Antibody Fv recognition of an Rrf2 family transcriptional regulator

Target, from the Patescibacteria group: MKFSTKTTYGLRAMIKLAKNRGEDSVSLTTIAKDEKISAKYLERLFSKLKKNGLVTAEKGAAGGYRISREADKITVFDIIKSLEGKMTPFHCLDEDGKIYCAVKCDCGVVAVLGKVQAAVNETLKNIKLSELI

Starting Fv: VH: QVQLVESGGGVVQPGGSLRLSCAASGFTLIDNHMHWVRQVPGKGLEWVAIIKGPNAFTYYADSVQGRFTISRDNSKKTLFLRMNSLRAEDTAVYYCAKSEKEYNYLDYWGQGTLVTVSS VL: DIQMTQSPSTLSASVGDRVTITCRASQGISKYLAWYQQKPGKAPKLLIYKASTLQSGVPSRFSGSGSGTEFTLTITSLQPEDFATYYCQQDYDNGTFGQGTKVEIK

Predicted starting complex, target first:
Amino acid sequence: MKFSTKTTYGLRAMIKLAKNRGEDSVSLTTIAKDEKISAKYLERLFSKLKKNGLVTAEKGAAGGYRISREADKITVFDIIKSLEGKMTPFHCLDEDGKIYCAVKCDCGVVAVLGKVQAAVNETLKNIKLSELI
Amino acid sequence: QVQLVESGGGVVQPGGSLRLSCAASGFTLIDNHMHWVRQVPGKGLEWVAIIKGPNAFTYYADSVQGRFTISRDNSKKTLFLRMNSLRAEDTAVYYCAKSEKEYNYLDYWGQGTLVTVSS
Amino acid sequence: DIQMTQSPSTLSASVGDRVTITCRASQGISKYLAWYQQKPGKAPKLLIYKASTLQSGVPSRFSGSGSGTEFTLTITSLQPEDFATYYCQQDYDNGTFGQGTKVEIK
């Protein structure tokens, strides 16, 4: 199983943001500089995070983003799902565990893959952003 | 009543090893950040190591990275610091401390245990 | 690491004086600064967190202010029990300390 740079850069950006505990906003320019991520790429990541309700944008000269709720109420699963879309790395299964392969998956294989997917998702749901700041 | 009690300090030779313990009571160990902070006698405070939250994420000061290991036993309500490859500059009083989740300010401290590294 | 610089290193004062201790961070830390008091042979005691919030049981003569990189601890009427060493600590991340300020009787 592999996560893209959306996952790693998104997690780094969210950890950076969460250090302000939602009390101050942080500009994308500041995050880009501090985390060495292009501002254009961060704009795309933060668009997804905002759409999924994990961050809020601030108006005015201060500009920037803050976390939408307390860090202990945001999971790593919430962040990764927002950025990756689907939380299934397996062709035969959707995120809900339904089979959609063209070949009938008789399976030991589907059972194994479903179990791995559930373990990964449960692990990520049990890690709060507050544990990383 | 929150209480933290360190033990395991003593005199050890350079290159030696020592394990410090911190008995914790009055709070849920895994719901907090647990810290080791040290103080060379007559000098200031230096953070050493942190173990965070239920998943036990660990962080170390550069001066101890690779030599020290923070850990805990939740069933015994005990925090540990395993110190290997000890040096003279590791001589200090070692404090166990806690902070609330998502914060790193230290609301409760133990009394400290002295570690002396000398030939 | 975020460097914390306190000033002064030592401060002489009399009972009843107003004293001010400053702490400067090497980068912005928002309001995530704590102040501690330590007496000889004792563990440090938390006084103030989030720059200006008093810990429970701390007398109101203690106050803190600042944000970003510049912070102050003020004692408005120094008492005999306040002669001690004071430390700032950033808690923005893993928690580096200033070098300390010893408040001594004049």

The site combined two parts of the target, K19 to D24 and the C-terminal stretch from N126 to I133, with D72 nearby. The light chain (LC) faced the first, CDR-H2 of the heavy chain (HC) covered the second, and CDR-H3 reached both, as well as D72. Binder residues are marked HC or LC here, unmarked residues belong to the target, and numbering is sequential along each chain. Every structure and outcome was computed, and none came from measurement. Each mutant was made from, and compared with, the best design so far, called the working design.

1. The main point about LC D93N was that it weakened the predicted interaction. LC D93, in CDR-L3, had only grazed K19, and the mutant could not be placed reliably. So slight a contact explained little, although removing a negative charge near a lysine may have cost some longer-range attraction. The starting Fv remained the working design.

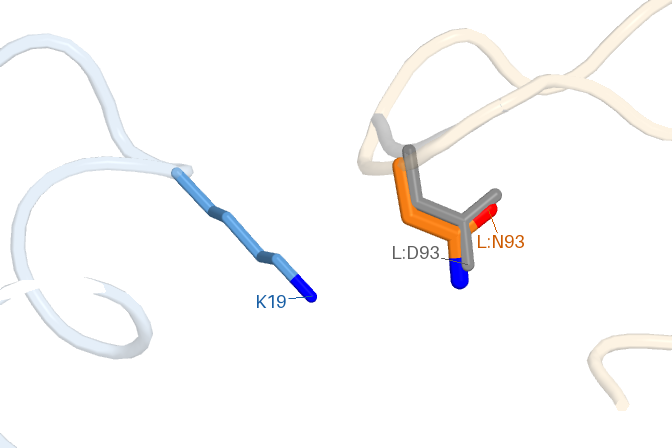
LC D93N near K19, with the old side chain in gray, the new one in orange and target residues in blue. The close-ups each come from a single predicted structure, whose polar contacts are dashed; the text counts only contacts that most of the models share.

2. With HC K52R + LC Y92D, the modelled hold on the target loosened greatly. HC K52, in CDR-H2, had rested against E131 and hydrogen-bonded to the backbone of I133, while LC Y92, in CDR-L3, had lain against K19. Arginine kept the charge in a bulkier group, and aspartate gave up an aromatic surface. No dependable structure emerged, and the loss could not be assigned to either mutation. Both were dropped.

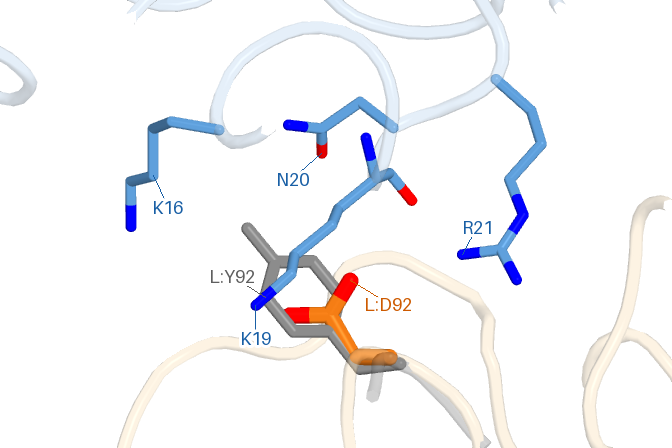
LC Y92D, overlaid on the earlier design's pose, with K16, K19, N20 and R21.

3. For HC K52Y, binding was expected to fall sharply. This single mutation showed that the position mattered in itself. The tyrosine's placement was uncertain, but a rigid, neutral ring was probably a poor substitute for a flexible cation that could lie along acidic E131 and reach the I133 backbone. The lysine stayed.

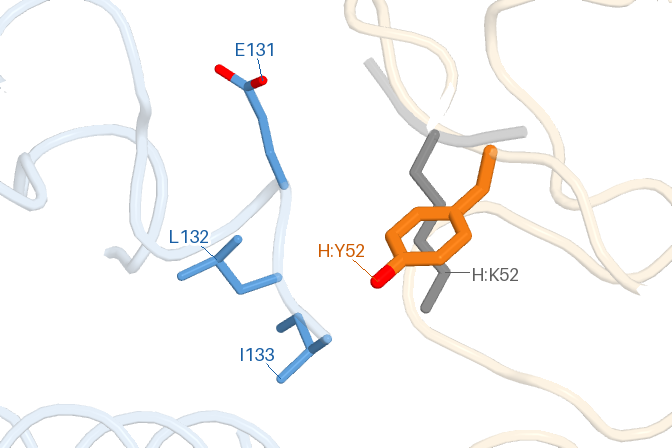
HC K52Y beside E131, L132 and I133.

4. For HC N104F + LC K50E, predicted binding was much lower. HC N104, in CDR-H3, had just brushed R21 and I133, and LC K50, in CDR-L2, had been marginally in contact with E23. The mutant had no trustworthy pose. The phenyl ring may have crowded the interface, or the new glutamate may have repelled E23, but the effects were not separated. Neither mutation was kept.

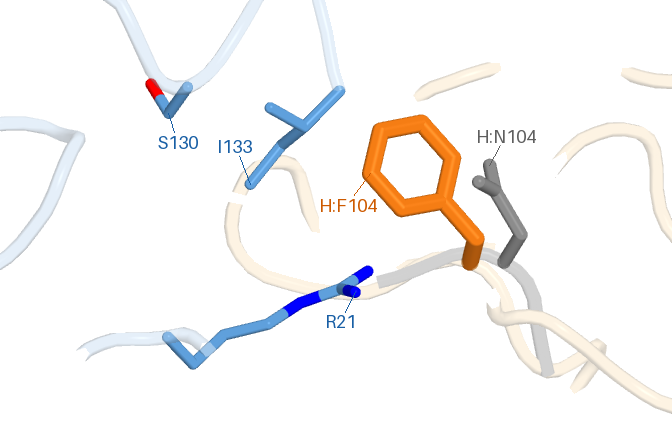
HC N104F, superimposed on the earlier design's pose, with R21, S130 and I133.

5. The HC P54K + HC Y103E mutant looked, in the prediction, like a worse binder than the working design. HC P54 had sat against E131, and HC Y103, in CDR-H3, against R21. Each replacement was opposite in charge to its target neighbour, yet no well-defined complex resulted. Charge matching apparently did not make up for the shape of the proline, the tyrosine or both, and the pair was discarded.

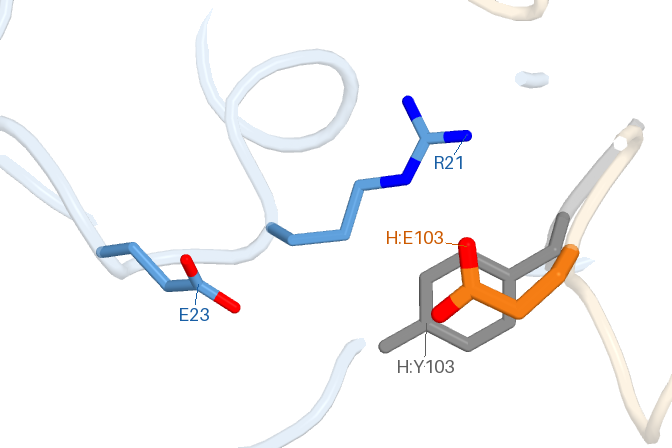
HC Y103E near R21 and E23.

6. LC Y92W left the computed interaction essentially as it was. The tyrosine had leaned on K19, whereas the tryptophan leaned on N20. One packing contact seemed to have been traded for another of similar value, suggesting that there was room for a larger ring but no reward for it. The working design kept its tyrosine.

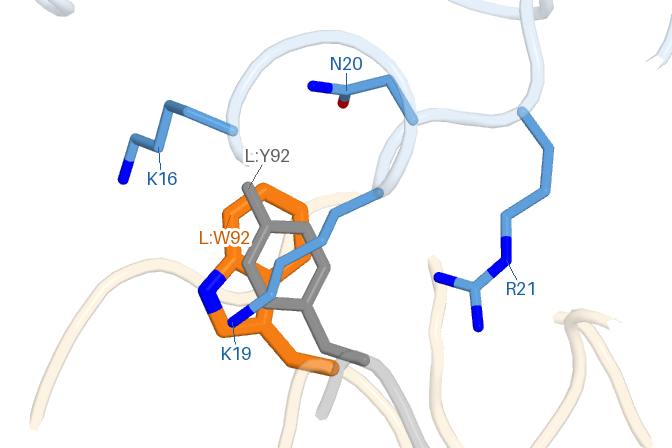
LC Y92W with K16, K19, N20 and R21.

7. With LC D91N + LC Y92F, the predicted grip on the target was about the same. LC N91 preserved the hydrogen bond to R21, which came from the binder's backbone and so did not call for an acidic side chain. LC F92 still rested on K19 and added its own backbone hydrogen bond to R21, while HC E102 gained a bond to the backbone of D72. The added bonds brought no clear advantage, and the mutations were not adopted.

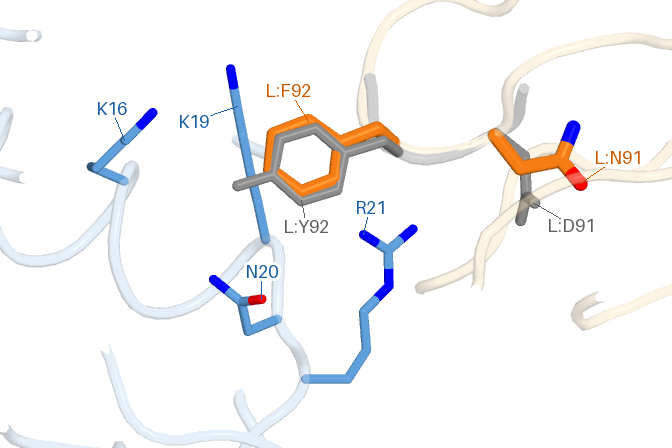
LC D91N + LC Y92F with K16, K19, N20 and R21.

8. For HC N55Y, the model expected binding to fall. HC N55, in CDR-H2, had hydrogen-bonded to the backbone of N126 and engaged E131 through side chain, backbone and close packing. The new contacts could not be established, but a long phenol seemed unlikely to reproduce the geometry of that compact amide. The asparagine was retained.

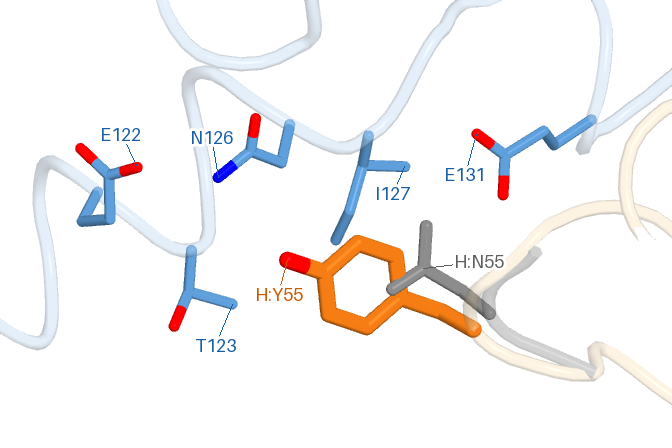
HC N55Y among E122, T123, N126, I127 and E131.

9. For HC F57G + LC S30K, computed binding was far lower. HC F57, in CDR-H2, had covered I127, E131 and L132, a partly hydrophobic patch in a largely polar site. LC S30, in CDR-L1, had hydrogen-bonded to D24. Stripping the ring from that patch was a plausible cause, but the mutant's pose was unresolved and the longer lysine could also have contributed. Both mutations were rejected.

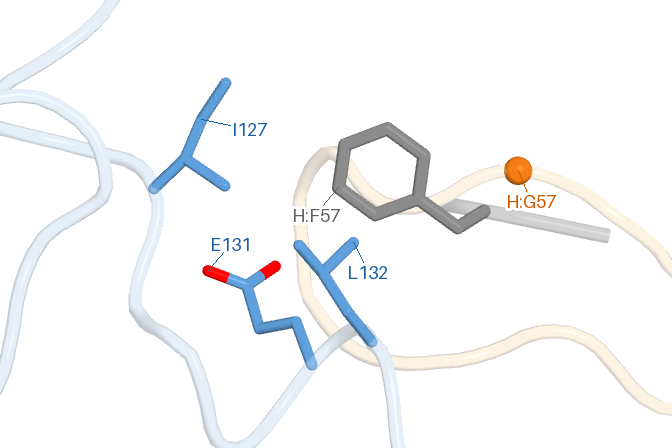
HC F57G, laid over the earlier design's pose, with I127, E131 and L132.

10. HC E102L was predicted to be a better binder than the working design. The glutamate, in CDR-H3, had touched S130 and I133 but held its negative charge close to D72. Leucine kept the backbone hydrogen bond to R21 and settled against E70, A71 and D72. Elsewhere, HC Y59 and HC N104 gained hydrogen bonds to the backbones of E131 and I133, respectively. Relief of repulsion, together with a good steric fit, probably accounted for the gain. This mutant became the working design.

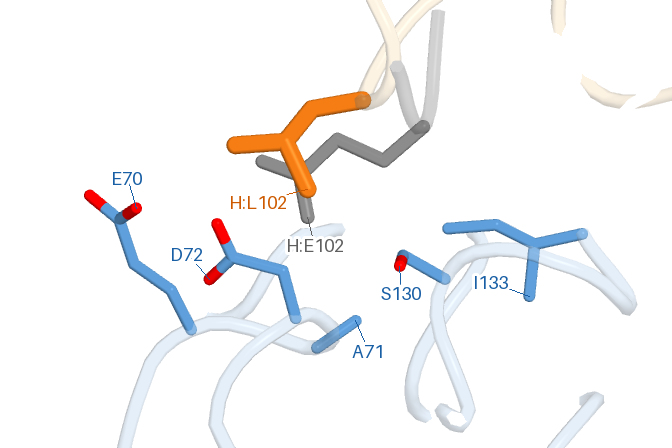
HC E102L with E70, A71, D72, S130 and I133.

11. The notable thing about HC L102R was that it weakened the modelled interaction. Arginine retained the backbone bond to R21 and the contact with D72, and it formed a salt bridge with E70. However, the leucine's packing against E70 and A71 disappeared, as did that of HC Y103 against R21. The ion pair, which had to compete with water, may have been worth less than the fit it displaced. Leucine stayed.

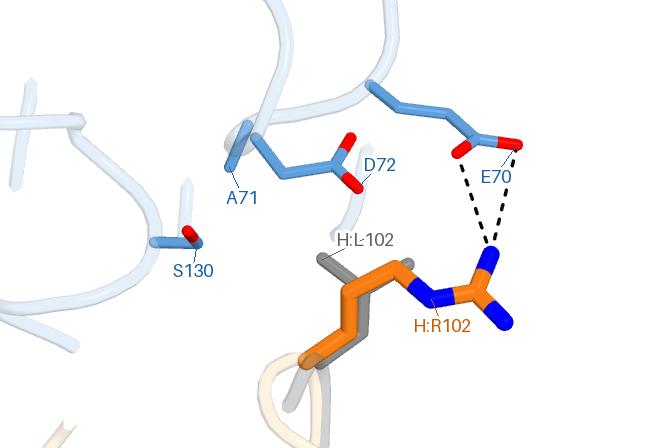
HC L102R with E70, A71, D72 and S130.

12. With HC Y59W + LC Y92H, the predicted hold tightened. In CDR-H2, tryptophan exchanged the tyrosine's hydrogen bond to the E131 backbone for nonpolar contact with L132. LC Y92 had by then acquired a hydrogen bond to K16; histidine bonded to N20 instead, while preserving the packing against K19 and the backbone bond to R21. A salt bridge between LC K50 and E23 was lost. Either mutation could have supplied the benefit, and both were carried forward.

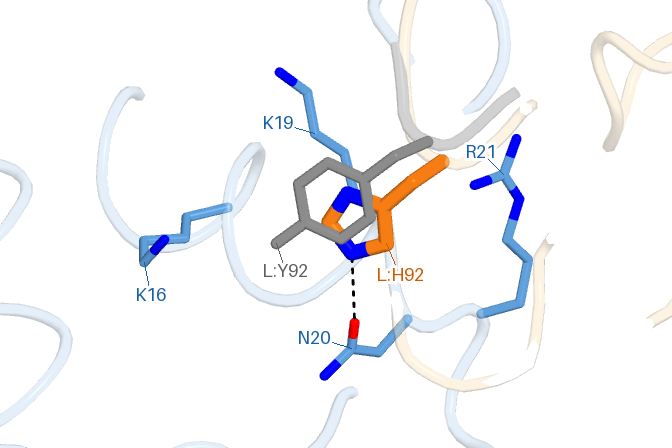
LC Y92H with K16, K19, N20 and R21.

13. For HC L102F, binding was expected to decline. Leucine had lain against A71 and D72, whereas phenylalanine met D72 and S130. The backbone bond to R21 survived, but neighbouring HC K101 lost its packing against D72. Taken with the glutamate and arginine results, this suggested that the position suited a side chain both uncharged and moderate in size. The mutation was set aside.

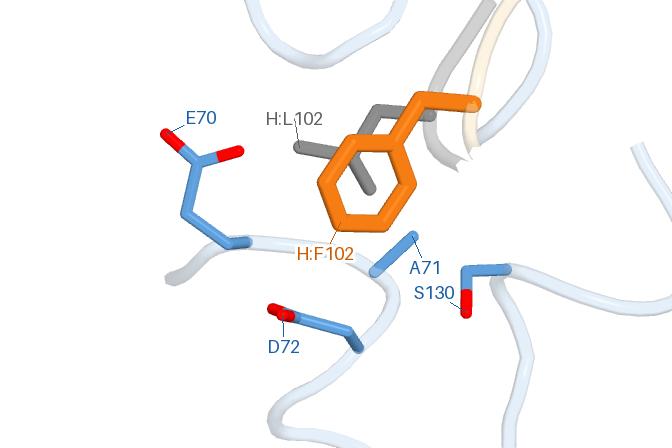
HC L102F with E70, A71, D72 and S130.

14. For HC H33R, predicted binding was higher. The histidine, in CDR-H1, had scarcely reached S130 and I133, while the longer arginine hydrogen-bonded to the backbone of each. It also brought a positive charge near R21, and HC K52 lost its packing against E131 and HC N104 its bond to I133. Guanidinium is a good donor to backbone carbonyls, and the new bonds apparently outweighed these costs. The mutation joined the working design.

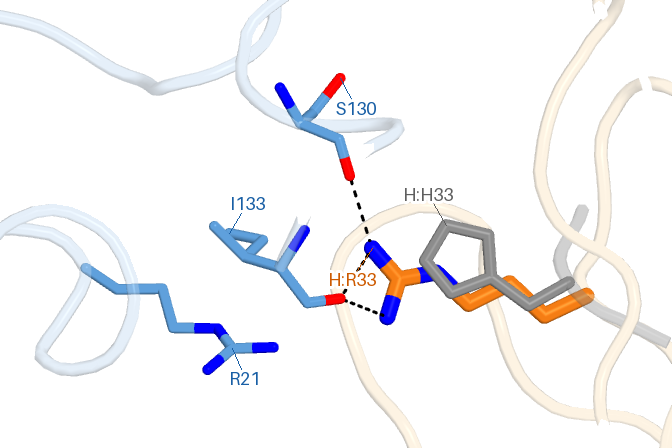
HC H33R with R21, S130 and I133.

15. The HC K52F + LC H92Y mutant looked, as modelled, like a far worse binder than the working design. Phenylalanine lay against E131 but lacked the lysine's bond to the I133 backbone. The restored tyrosine kept contact with K19 and bonded to K16, but lost the bonds to N20 and R21. Elsewhere, HC W59 gained contact with I133, HC R33 no longer sat close to R21, and HC L102 lost its packing against D72. The HC K52Y result made the missing lysine the likelier cause, though this pair did not isolate it. Neither mutation was kept.

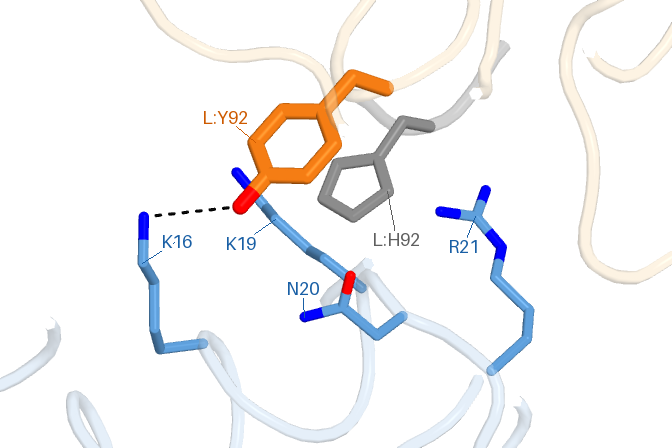
LC H92Y with K16, K19, N20 and R21.

The best design was mutant 14, which carried HC H33R + HC Y59W + HC E102L + LC Y92H. It was predicted to bind far better than the starting Fv, with moderate confidence in the modelled interface.

Final Fv: VH: QVQLVESGGGVVQPGGSLRLSCAASGFTLIDNRMHWVRQVPGKGLEWVAIIKGPNAFTWYADSVQGRFTISRDNSKKTLFLRMNSLRAEDTAVYYCAKSEKLYNYLDYWGQGTLVTVSS VL: DIQMTQSPSTLSASVGDRVTITCRASQGISKYLAWYQQKPGKAPKLLIYKASTLQSGVPSRFSGSGSGTEFTLTITSLQPEDFATYYCQQDHDNGTFGQGTKVEIK

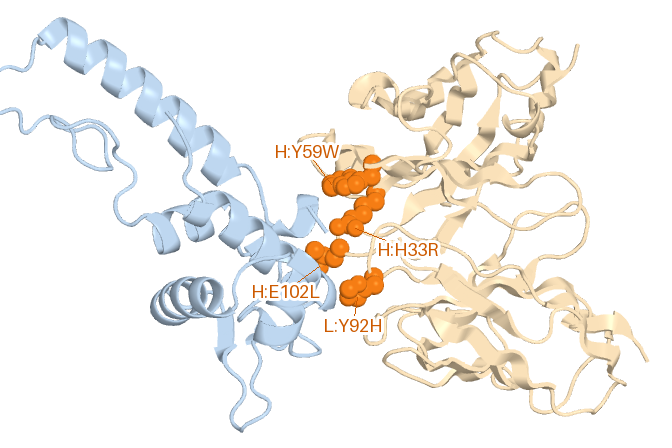
The final complex, with the target in pale blue, the binder in pale orange and the side chains that differ from the start as orange spheres.

At the target's C-terminus, the predictions favored long, basic hydrogen-bond donors directed at the backbone: HC R33 for S130 and I133, and HC K52 for I133. Beside them they favored a compact amide at HC N55 for N126 and E131. The rings of HC P54, HC F57 and HC W59 covered the surface of I127, E131 and L132, although none was tested alone. Near acidic E70 and D72, the medium-sized aliphatic HC L102 was preferred.

Along K19 to D24, the favored design set HC Y103 and LC Y32 against R21, and LC H92, at a position that tolerated several aromatic rings, against K19. Polar partners completed this edge: LC S30 for D24, LC K31 for E23, and LC D93, which formed a salt bridge with K19 in the final model. The predictions argued against replacing HC K52, putting a bulky ring at HC N55, neutralizing LC D93, or placing a charge or large ring at HC position 102. More tentatively, they argued against giving up close packing merely to pair opposite charges.